# An antibody Fv against an archaeal thioredoxin-like protein

The starting design was an antibody Fv that laid its third heavy-chain loop, CDR-H3, along a strand of the target, an archaeal thioredoxin-like fold domain-containing protein. The other heavy-chain loops gathered around a neighbouring charged loop, while the light chain leaned against a helix.

Target sequence: MPPTEIKLVKELGYERIECTCGMAVLSKDPTPEITATVKKIAVEEGAKFSIIDTSVHPEVIKKYNIRELPAVIIGKNTYSIDENILRSAIRKEKA

Starting design: VH: EVQLVESGGGLVQPGGSLRLSCAASGFTIKYQSMHWVRQAPGQGLEWVAYISLSRGSTSYADSVKGRFTISADTSKNTAYLQMNSLRAEDTAVYYCARAVIISSPDSPEENLSYWGQGTLVTVSS VL: DIQMTQSPSSLSASVGDRVTITCRASQSIGDNLAWYQQKPGKAPKLLIYSADTLNSGVPSRFSGSRSGTDFTLTISSLQPEDFATYYCQQFDDSSPSITFGQGTKVEIK

Folding the sequences together gives this model.
């Protein structure tokens, strides 16, 4: 069986920085506490963790019928951010 | 730890108004759906209202539509229920609840995973 | 709209009994049904979601099942702390809205 994968779906922000050369844009995680929480759960449950940036991959919203962001994809379903539900979903997917 | 604390309940005359508050801690209401559910004395549960800030969406039970307004203030991490034109049948314990959303390919669920302890509203002349 | 018919409205049982409570949806809702337990003077507590999945911390004596539009909550061996009122709940995304069943009061015999 391939390792269980959980994918945190969110829109990453960006930061405009003024410099002598003009404007630069940097990708920035607007909710690092959510990312840390989901990553911690993934590590503790033995699941592979990744992030999907909807500004790069907007098609994921329709593909998984995502109603609200941020969301977590586990198997065929998506979940809102809740530690207990995410752990339960990972364990069910592994079984 | 997720906690929800309701406040603002009390005794009010018919036709009066009250504003209920639901202070949330342990999560950010900006990213969660919030609901109000009420229970009249000796009766079952009745869903009242819903707000999702991320969807920009609200909805109300027919029994309260036009009289009640759900809102939220993300800076205070607090949801509100403004109740106007109160009637005797609005007498109930009012609970706030945080939903957890599960979306399958075919349909979504909203399950009320966390509840406050409720605040009593009594509408009596 | 979707109606939830919950039965029985009340039942009396002894510790150790197997208890079964049913909810019927007026139309297909798939597995989108939750069960709640409420004790007097307390807020409801989520027991089961997605028809058959136990919420965290819920004892394994609780189970849920679905057959078509009929949903069942089963307590395999009733314990003293299980005397409470139980509600089913569905979510209708089209409104959106929530509907609860009317409740089932489980009383000590």
């Amino acid at each position: 069986m391939p390792p269980t994968e959980i994918k945190l779906v969110k829109e990453l922000g960006y930061e405009r920085i003024e410099c002598t050369c003009g404007m630069a844009v940097l990708s920035k995680d607007p909710t690092p506490e959510i990312t840390a929480t989901v990553k911690k759960i993934a590590v503790e449950e033995g699941a592979k963790f990744s992030i999907i940036d909807t500004s790069v991959h907007p098609e994921v919203i329709k593909k998984y019928n995502i109603r609200e962001l941020p969301a977590v994809i586990i198997g065929k379903n998506t979940y809102s951010i809740d530690e207990n539900i995410l752990r339960s979903a990972i364990r069910k997917e592994k079984a | 730890e997720v906690q929800l604390v309701e406040s603002g309940g009390g005794l009010v005359q018919p036709g009066g108004s009250l504003r209920l508050s639901c202070a949330a801690s342990g999560f950010t209401i900006k990213y969660q759906s919030m609901h109000w559910v009420r229970q009249a004395p000796g009766q079952g549960l009745e869903w009242v209202a819903y707000i999702s800030l991320s969807r920009g969406s609200t909805s109300y039970a027919d029994s309260v539509k036009g009289r009640f307004t759900i809102s939220a203030d993300t800076s205070k991490n607090t949801a509100y229920l403004q109740m106007n034109s109160l009637r005797a049948e609005d007498t109930a314990v009012y609970y706030c609840a945080r939903a957890v959303i599960i979306s399958s390919p075919d349909s979504p669920e909203e399950n009320l995973s966390y509840w406050g302890q409720g605040t009593l509203v009594t509408v009596s002349s | 709209d979707i109606q939830m018919t919950q039965s029985p409205s009340s039942l009396s049982a002894s510790v150790g009994d197997r208890v079964t409570i049913t909810c019927r949806a007026s139309q297909s809702i798939g597995d989108n049904l939750a069960w709640y337990q409420q004790k007097p003077g307390k807020a409801p507590k989520l027991l089961i979601y997605s028809a058959d999945t136990l919420n965290s911390g819920v004892p394994s004596r609780f189970s849920g099942s679905r057959s078509g539009t009929d949903f069942t909550l089963t307590i395999s061996s009733l314990q003293p702390e299980d005397f409470a009122t139980y509600y089913c709940q569905q979510f209708d995304d089209s409104s959106p809205s929530i509907t609860f069943g009317q409740g089932t009061k489980v009383e000590i015999k």

All structures and outcomes here were computed from predicted interfaces, not measured. Binder residues carry H: or L: for the heavy or light chain, target residues have no prefix, and numbering is sequential along each chain.

The backbone of H:I101 and H:S103 paired with S80 and T78. H:S33, H:S52 and H:S54 hydrogen-bonded to E68, H:R98 formed a salt bridge with D82, and L:Y49 rested on I85. Each trial was compared with the parent, the best design up to that point.

## CDR-H1 and the flanks of the site

Trial 1, H:Q32Y, ranked better than the starting design and became the parent. The glutamine in CDR-H1 had hydrogen-bonded to the backbone of I81. Tyrosine kept that bond and also packed against I81, probably benefiting from a nonpolar ring behind its polar tip. Nearby, H:R55 gained a salt bridge with E68, although H:E110 lost one with R67.

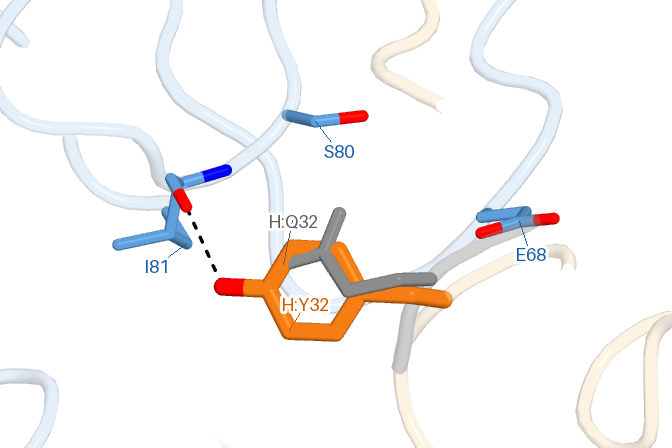
H:Q32Y near E68, S80 and I81, with the old side chain gray, the new one orange and target residues blue. Dashes in these pictures mark polar contacts in a single prediction; the description keeps to bonds found in a majority of the models.

Trial 2, H:Y31F+H:Y32Q, scored below the parent. Phenylalanine preserved the tyrosine's packing on I34 and P70 and added T31, while the restored glutamine gave up the packing on I81. Undoing the previous edit was the likelier cause, though the pair was not separated.

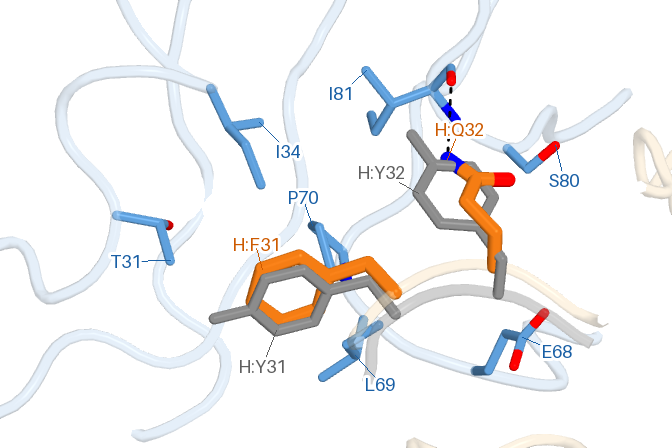
H:Y31F+H:Y32Q with T31, I34, E68, P70 and I81.

Trial 3 made L:D52N, and predicted affinity stayed about the same. This CDR-L2 aspartate had only grazed K92, and asparagine found no lasting partner, so the charge seemed to contribute little here. The parent was kept.

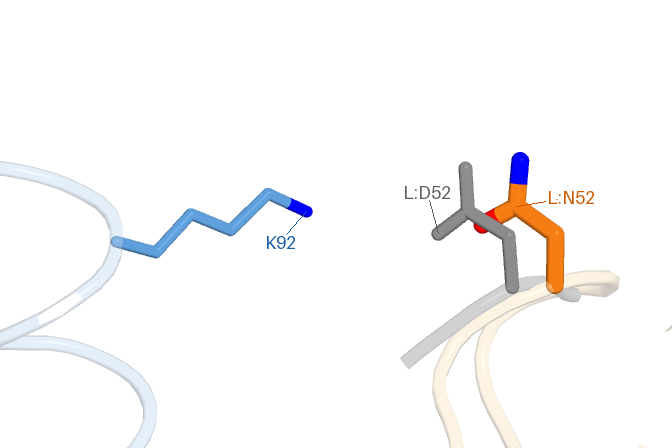
L:D52N beside K92.

In trial 4, H:Y31N+H:S103T was predicted to bind more tightly, and both edits were carried forward. Asparagine surrendered the ring's packing on I34 and P70. In CDR-H3, threonine kept the backbone pairing with T78, added a side-chain bond to it, packed on N65 and bonded to the backbone of Y64 in place of N65. A hydroxyl with an adjoining methyl plausibly suited this spot, but neither edit was tested alone. H:S113 also replaced H:Y114 as a partner of D82.

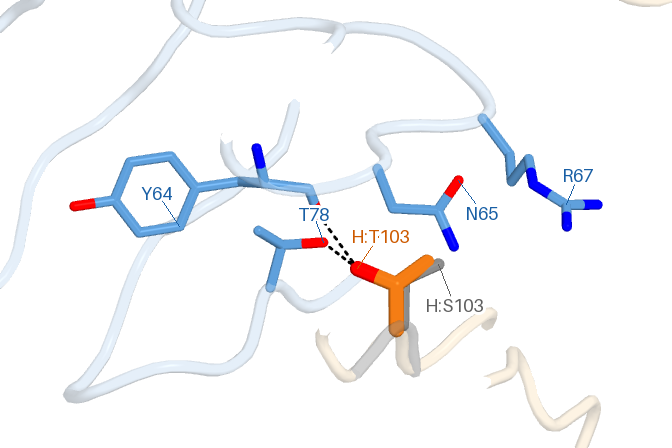
H:S103T among Y64, N65, R67 and T78.

## CDR-H3 along the target strand, and its neighbours

Trial 5, H:I101T+H:S104N, ranked worse. Threonine retained the backbone bonds to S80 and the contact with R67, but lost the isoleucine's packing on E68. H:104 merely brushed the target as either serine or asparagine, which pointed to the smaller, more polar residue at H:101 as the probable cost.

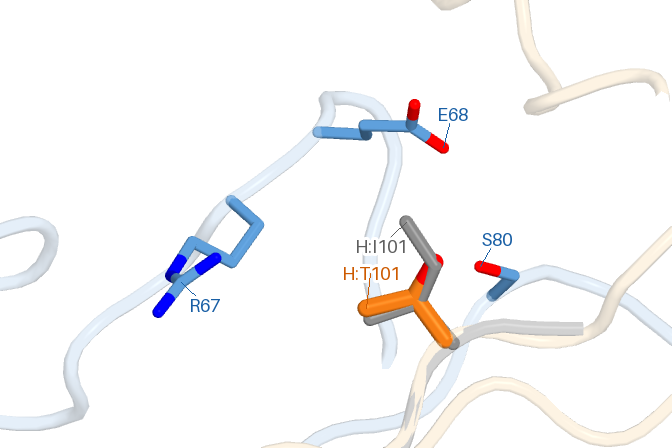
H:I101T near R67, E68 and S80.

The edits of trial 6, H:S104T+L:D52E, were predicted to be tolerated, with no gain to displace the parent. H:104 remained at the fringe. L:D52 had by now formed a salt bridge with K92, which the longer glutamate did not keep, while L:S56 picked up a hydrogen bond to R91. The bridge appeared dispensable, as exposed ion pairs often are.

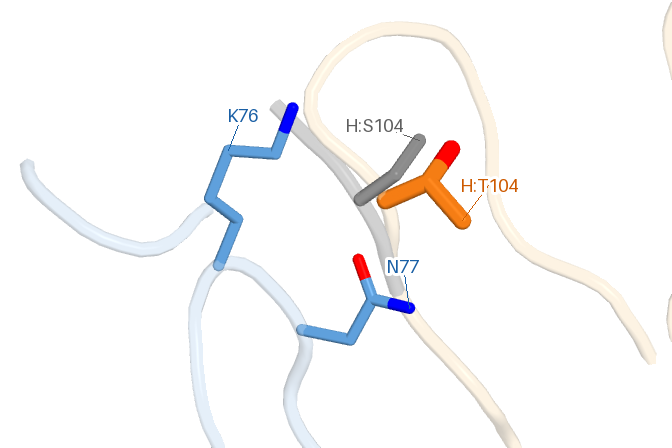
H:S104T next to K76 and N77.

Trial 7, H:R98H+H:I102L, ranked far worse. In the parent, the arginine paired with D82 and the isoleucine packed on Y79. Histidine is shorter and mostly uncharged, and leucine branches differently, so either could have disturbed the loop. The variant could not be placed reliably on the target, leaving no new contacts to interpret.

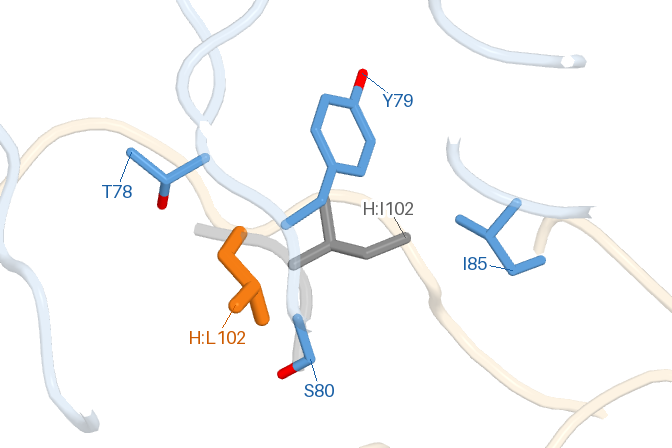
H:I102L with T78, Y79, S80 and I85.

Trial 8 combined H:P108V+L:P96G, which was predicted to be advantageous and became the new parent. Valine packed on R67 as proline had, and L:96, in CDR-L3, had no stable target contact before or after. The changes appeared nearby, where H:T103, H:S104 and H:S107 gained hydrogen bonds to N65. Proline restricts the backbone, so removing one or both may have let CDR-H3 settle against the target.

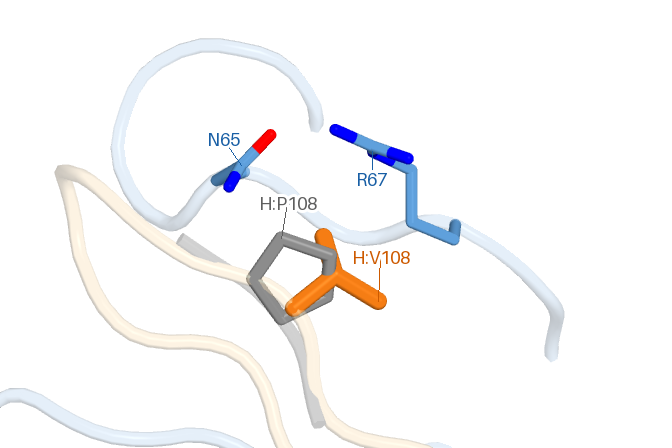
H:P108V near N65 and R67.

With H:I102A+L:S56N in trial 9, predicted affinity was lower. Alanine still touched Y79, but offered the ring much less nonpolar surface. The CDR-L2 asparagine kept its contact with N84, added hydrogen bonds to N84 and R91, and packed on R87. Those additions at the rim may have been worth less than the bulk removed from the centre.

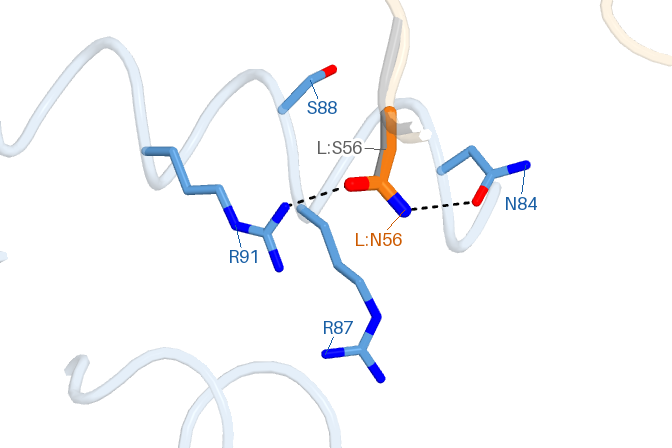
L:S56N among N84, R87, S88 and R91.

Trial 10, the single edit H:I101A, was predicted to bind more weakly. The backbone bonds to S80 survived, but the packing on E68 disappeared, and H:T103 and H:S107 lost contacts with N65. Together with trial 5, this suggested that backbone pairing needed the support of a sizeable hydrophobic side chain. Even a glutamate offers methylene groups to pack against.

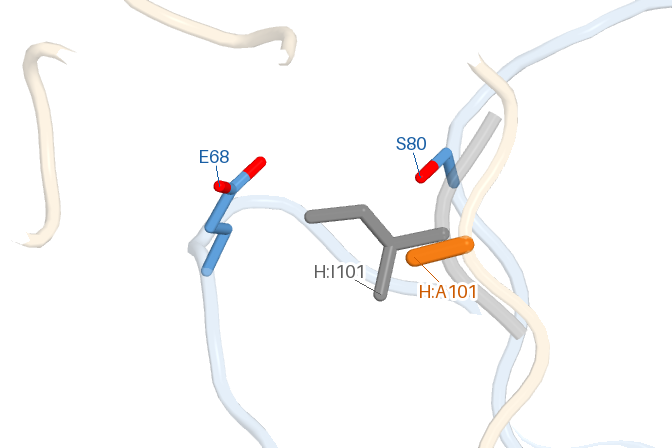
H:I101A with E68 and S80.

Trial 11, H:S54Y+H:T103V, scored about level with the parent and was not kept. In CDR-H2, tyrosine exchanged the serine's hydrogen bond to E68 for packing across R67, E68 and L69. Valine, shaped like threonine but lacking its hydroxyl, kept the N65 packing and T78 backbone pairing while losing the side-chain hydrogen bonds. New packing may have offset the lost bonds, or those bonds may have mattered little.

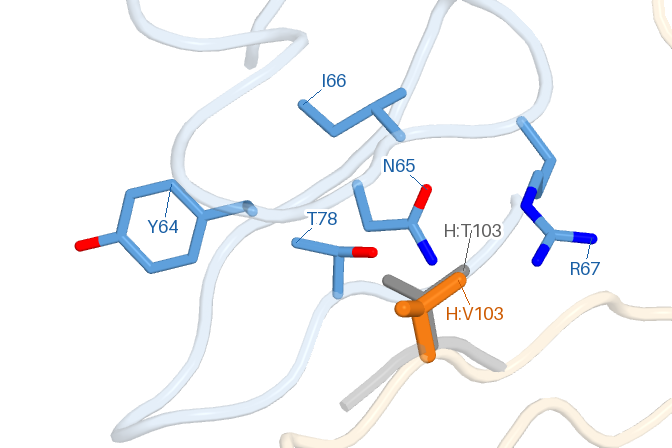
H:T103V among Y64, N65, R67 and T78.

In trial 12, H:I102L+H:S104Y ranked worse. Leucine still packed on Y79, and tyrosine kept the backbone bond to N65 while adding contact with N77. Farther off, H:S54 lost its bond to E68. The local contacts did not explain the decline, though they showed that leucine at H:102 need not cause the loss of placement seen in trial 7.

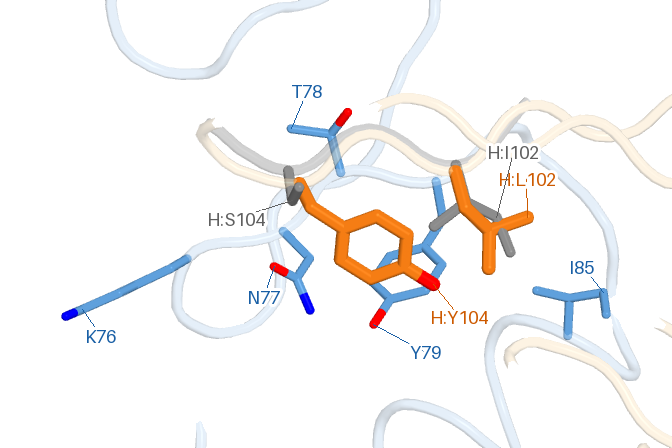
H:I102L+H:S104Y along K76, N77, T78, Y79 and I85.

## Around the carboxylates of E68 and D82

Trial 13, H:Y32L+H:R55H, was predicted to be damaging. Leucine lost both the hydrogen bond and the packing at I81. In CDR-H2, histidine bonded to the backbone of R67 instead of forming the arginine's salt bridge with E68. H:S52 and H:S54 also lost their bonds to E68, and H:R98 its bridge with D82. Either edit could have started this wider loosening.

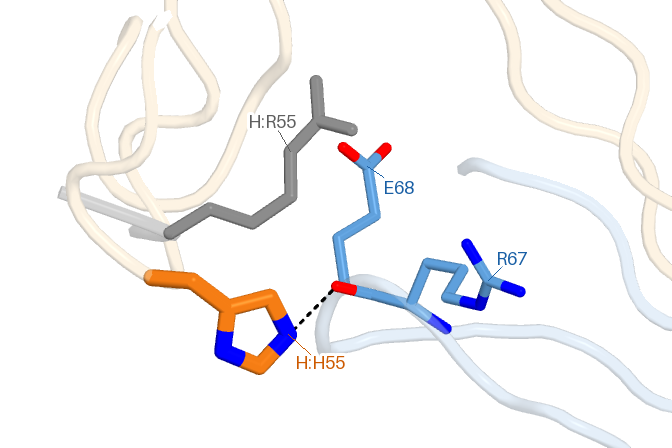
H:R55H beside R67 and E68.

Trial 14 introduced H:R55E+H:R98Y and scored below the parent. The salt bridges with E68 and D82 both vanished: glutamate only skimmed R67, and tyrosine made no persistent contact. H:Y114 took over from H:S113 at D82. The result was consistent with both acidic residues favoring positive partners, though it could not apportion the loss between them.

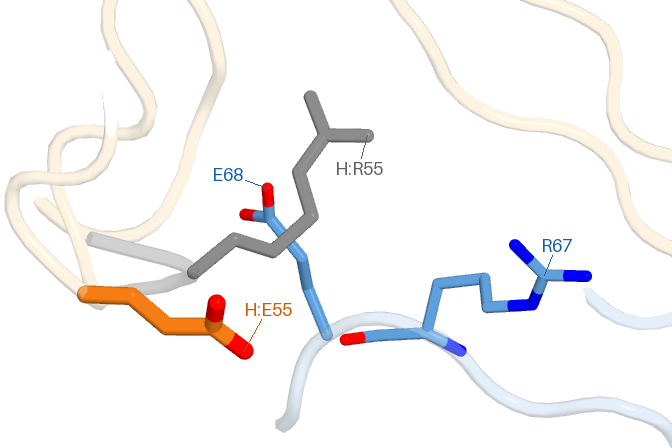
H:R55E beside R67 and E68.

For trial 15, H:V100K alone, predicted affinity was lower. This CDR-H3 valine had nestled against S80, D82 and I85, whereas lysine touched only I85 and formed no salt bridge with D82. H:S113 lost its bond to D82 as well. A long, charged side chain probably fitted poorly in this partly nonpolar recess, despite the carboxylate nearby.

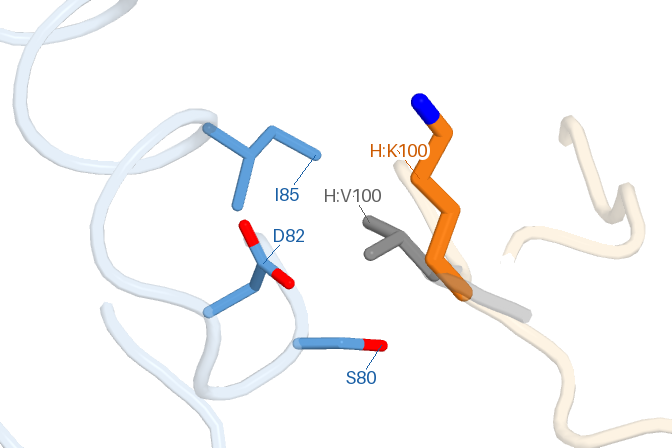
H:V100K with S80, D82 and I85.

Trial 16, H:Y32Q+H:T103S, ranked worse. Both edits restored starting residues. Glutamine now made only glancing contact with I81. Serine kept its bonds to the backbones of N65 and T78, but lost the N65 packing, the bond to Y64 and the side-chain bond to T78. The decline agreed with the earlier evidence for H:Y32, so it did not establish the threonine's own contribution.

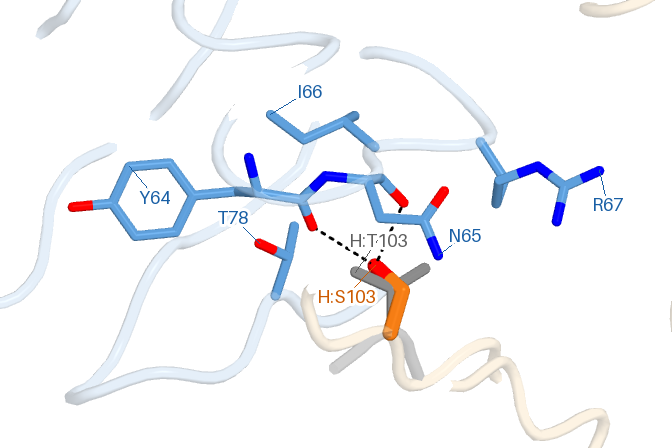
H:T103S among Y64, N65, R67 and T78.

Trial 17, H:V100A+L:T53N, left predicted affinity roughly unchanged, and the parent stayed. Alanine kept contact with D82 but no longer reached S80 or I85. In CDR-L2, asparagine preserved the hydrogen bond to K92 and added packing on it, while L:L54 gained a backbone bond to S88. Unless these gains masked a loss, H:100 accepted a smaller residue more readily than a long, charged one.

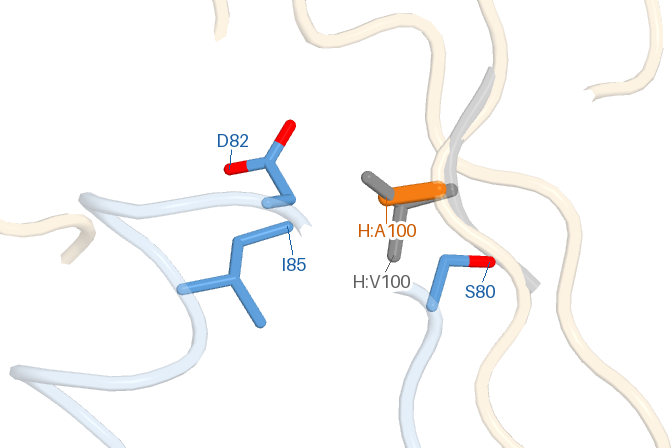
H:V100A with S80, D82 and I85.

## The assembled interface

The best design overall came from trial 8 and carried H:Y31N+H:Q32Y+H:S103T+H:P108V+L:P96G. It ranked far better than the starting design, and its interface was predicted with confidence.

Final design: VH: EVQLVESGGGLVQPGGSLRLSCAASGFTIKNYSMHWVRQAPGQGLEWVAYISLSRGSTSYADSVKGRFTISADTSKNTAYLQMNSLRAEDTAVYYCARAVIITSPDSVEENLSYWGQGTLVTVSS VL: DIQMTQSPSSLSASVGDRVTITCRASQSIGDNLAWYQQKPGKAPKLLIYSADTLNSGVPSRFSGSRSGTDFTLTISSLQPEDFATYYCQQFDDSSGSITFGQGTKVEIK

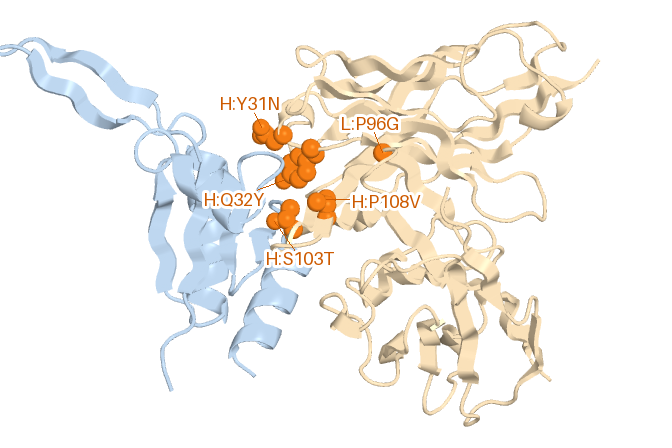
The final complex, with the target pale blue, the binder pale orange and side chains that differ from the start as orange spheres.

## What the target wants from a binder

The predictions favored a CDR-H3 whose backbone paired with T78 and S80, supported by hydrophobic side chains: isoleucine at H:101 against E68, isoleucine at H:102 against Y79, and a compact residue at H:100. Tyrosine at H:32, which both bonded to and packed on I81, was the only gain traced to a single edit. Threonine at H:103, asparagine at H:31, valine at H:108 and glycine at L:96 were favored as members of pairs, with a beta-branched residue at H:103 packing on N65.

Around this core, the models favored arginines at H:55 and H:98 facing E68 and D82, although these were only ever replaced alongside other edits. The light-chain contacts with K92 appeared more forgiving.

The changes to avoid, by these predictions, were shrinking H:101 and placing lysine at H:100. With less certainty, they also included replacing H:Y32, H:I102 or either arginine. Extra contacts at the rim did not reliably make up for losses in the centre.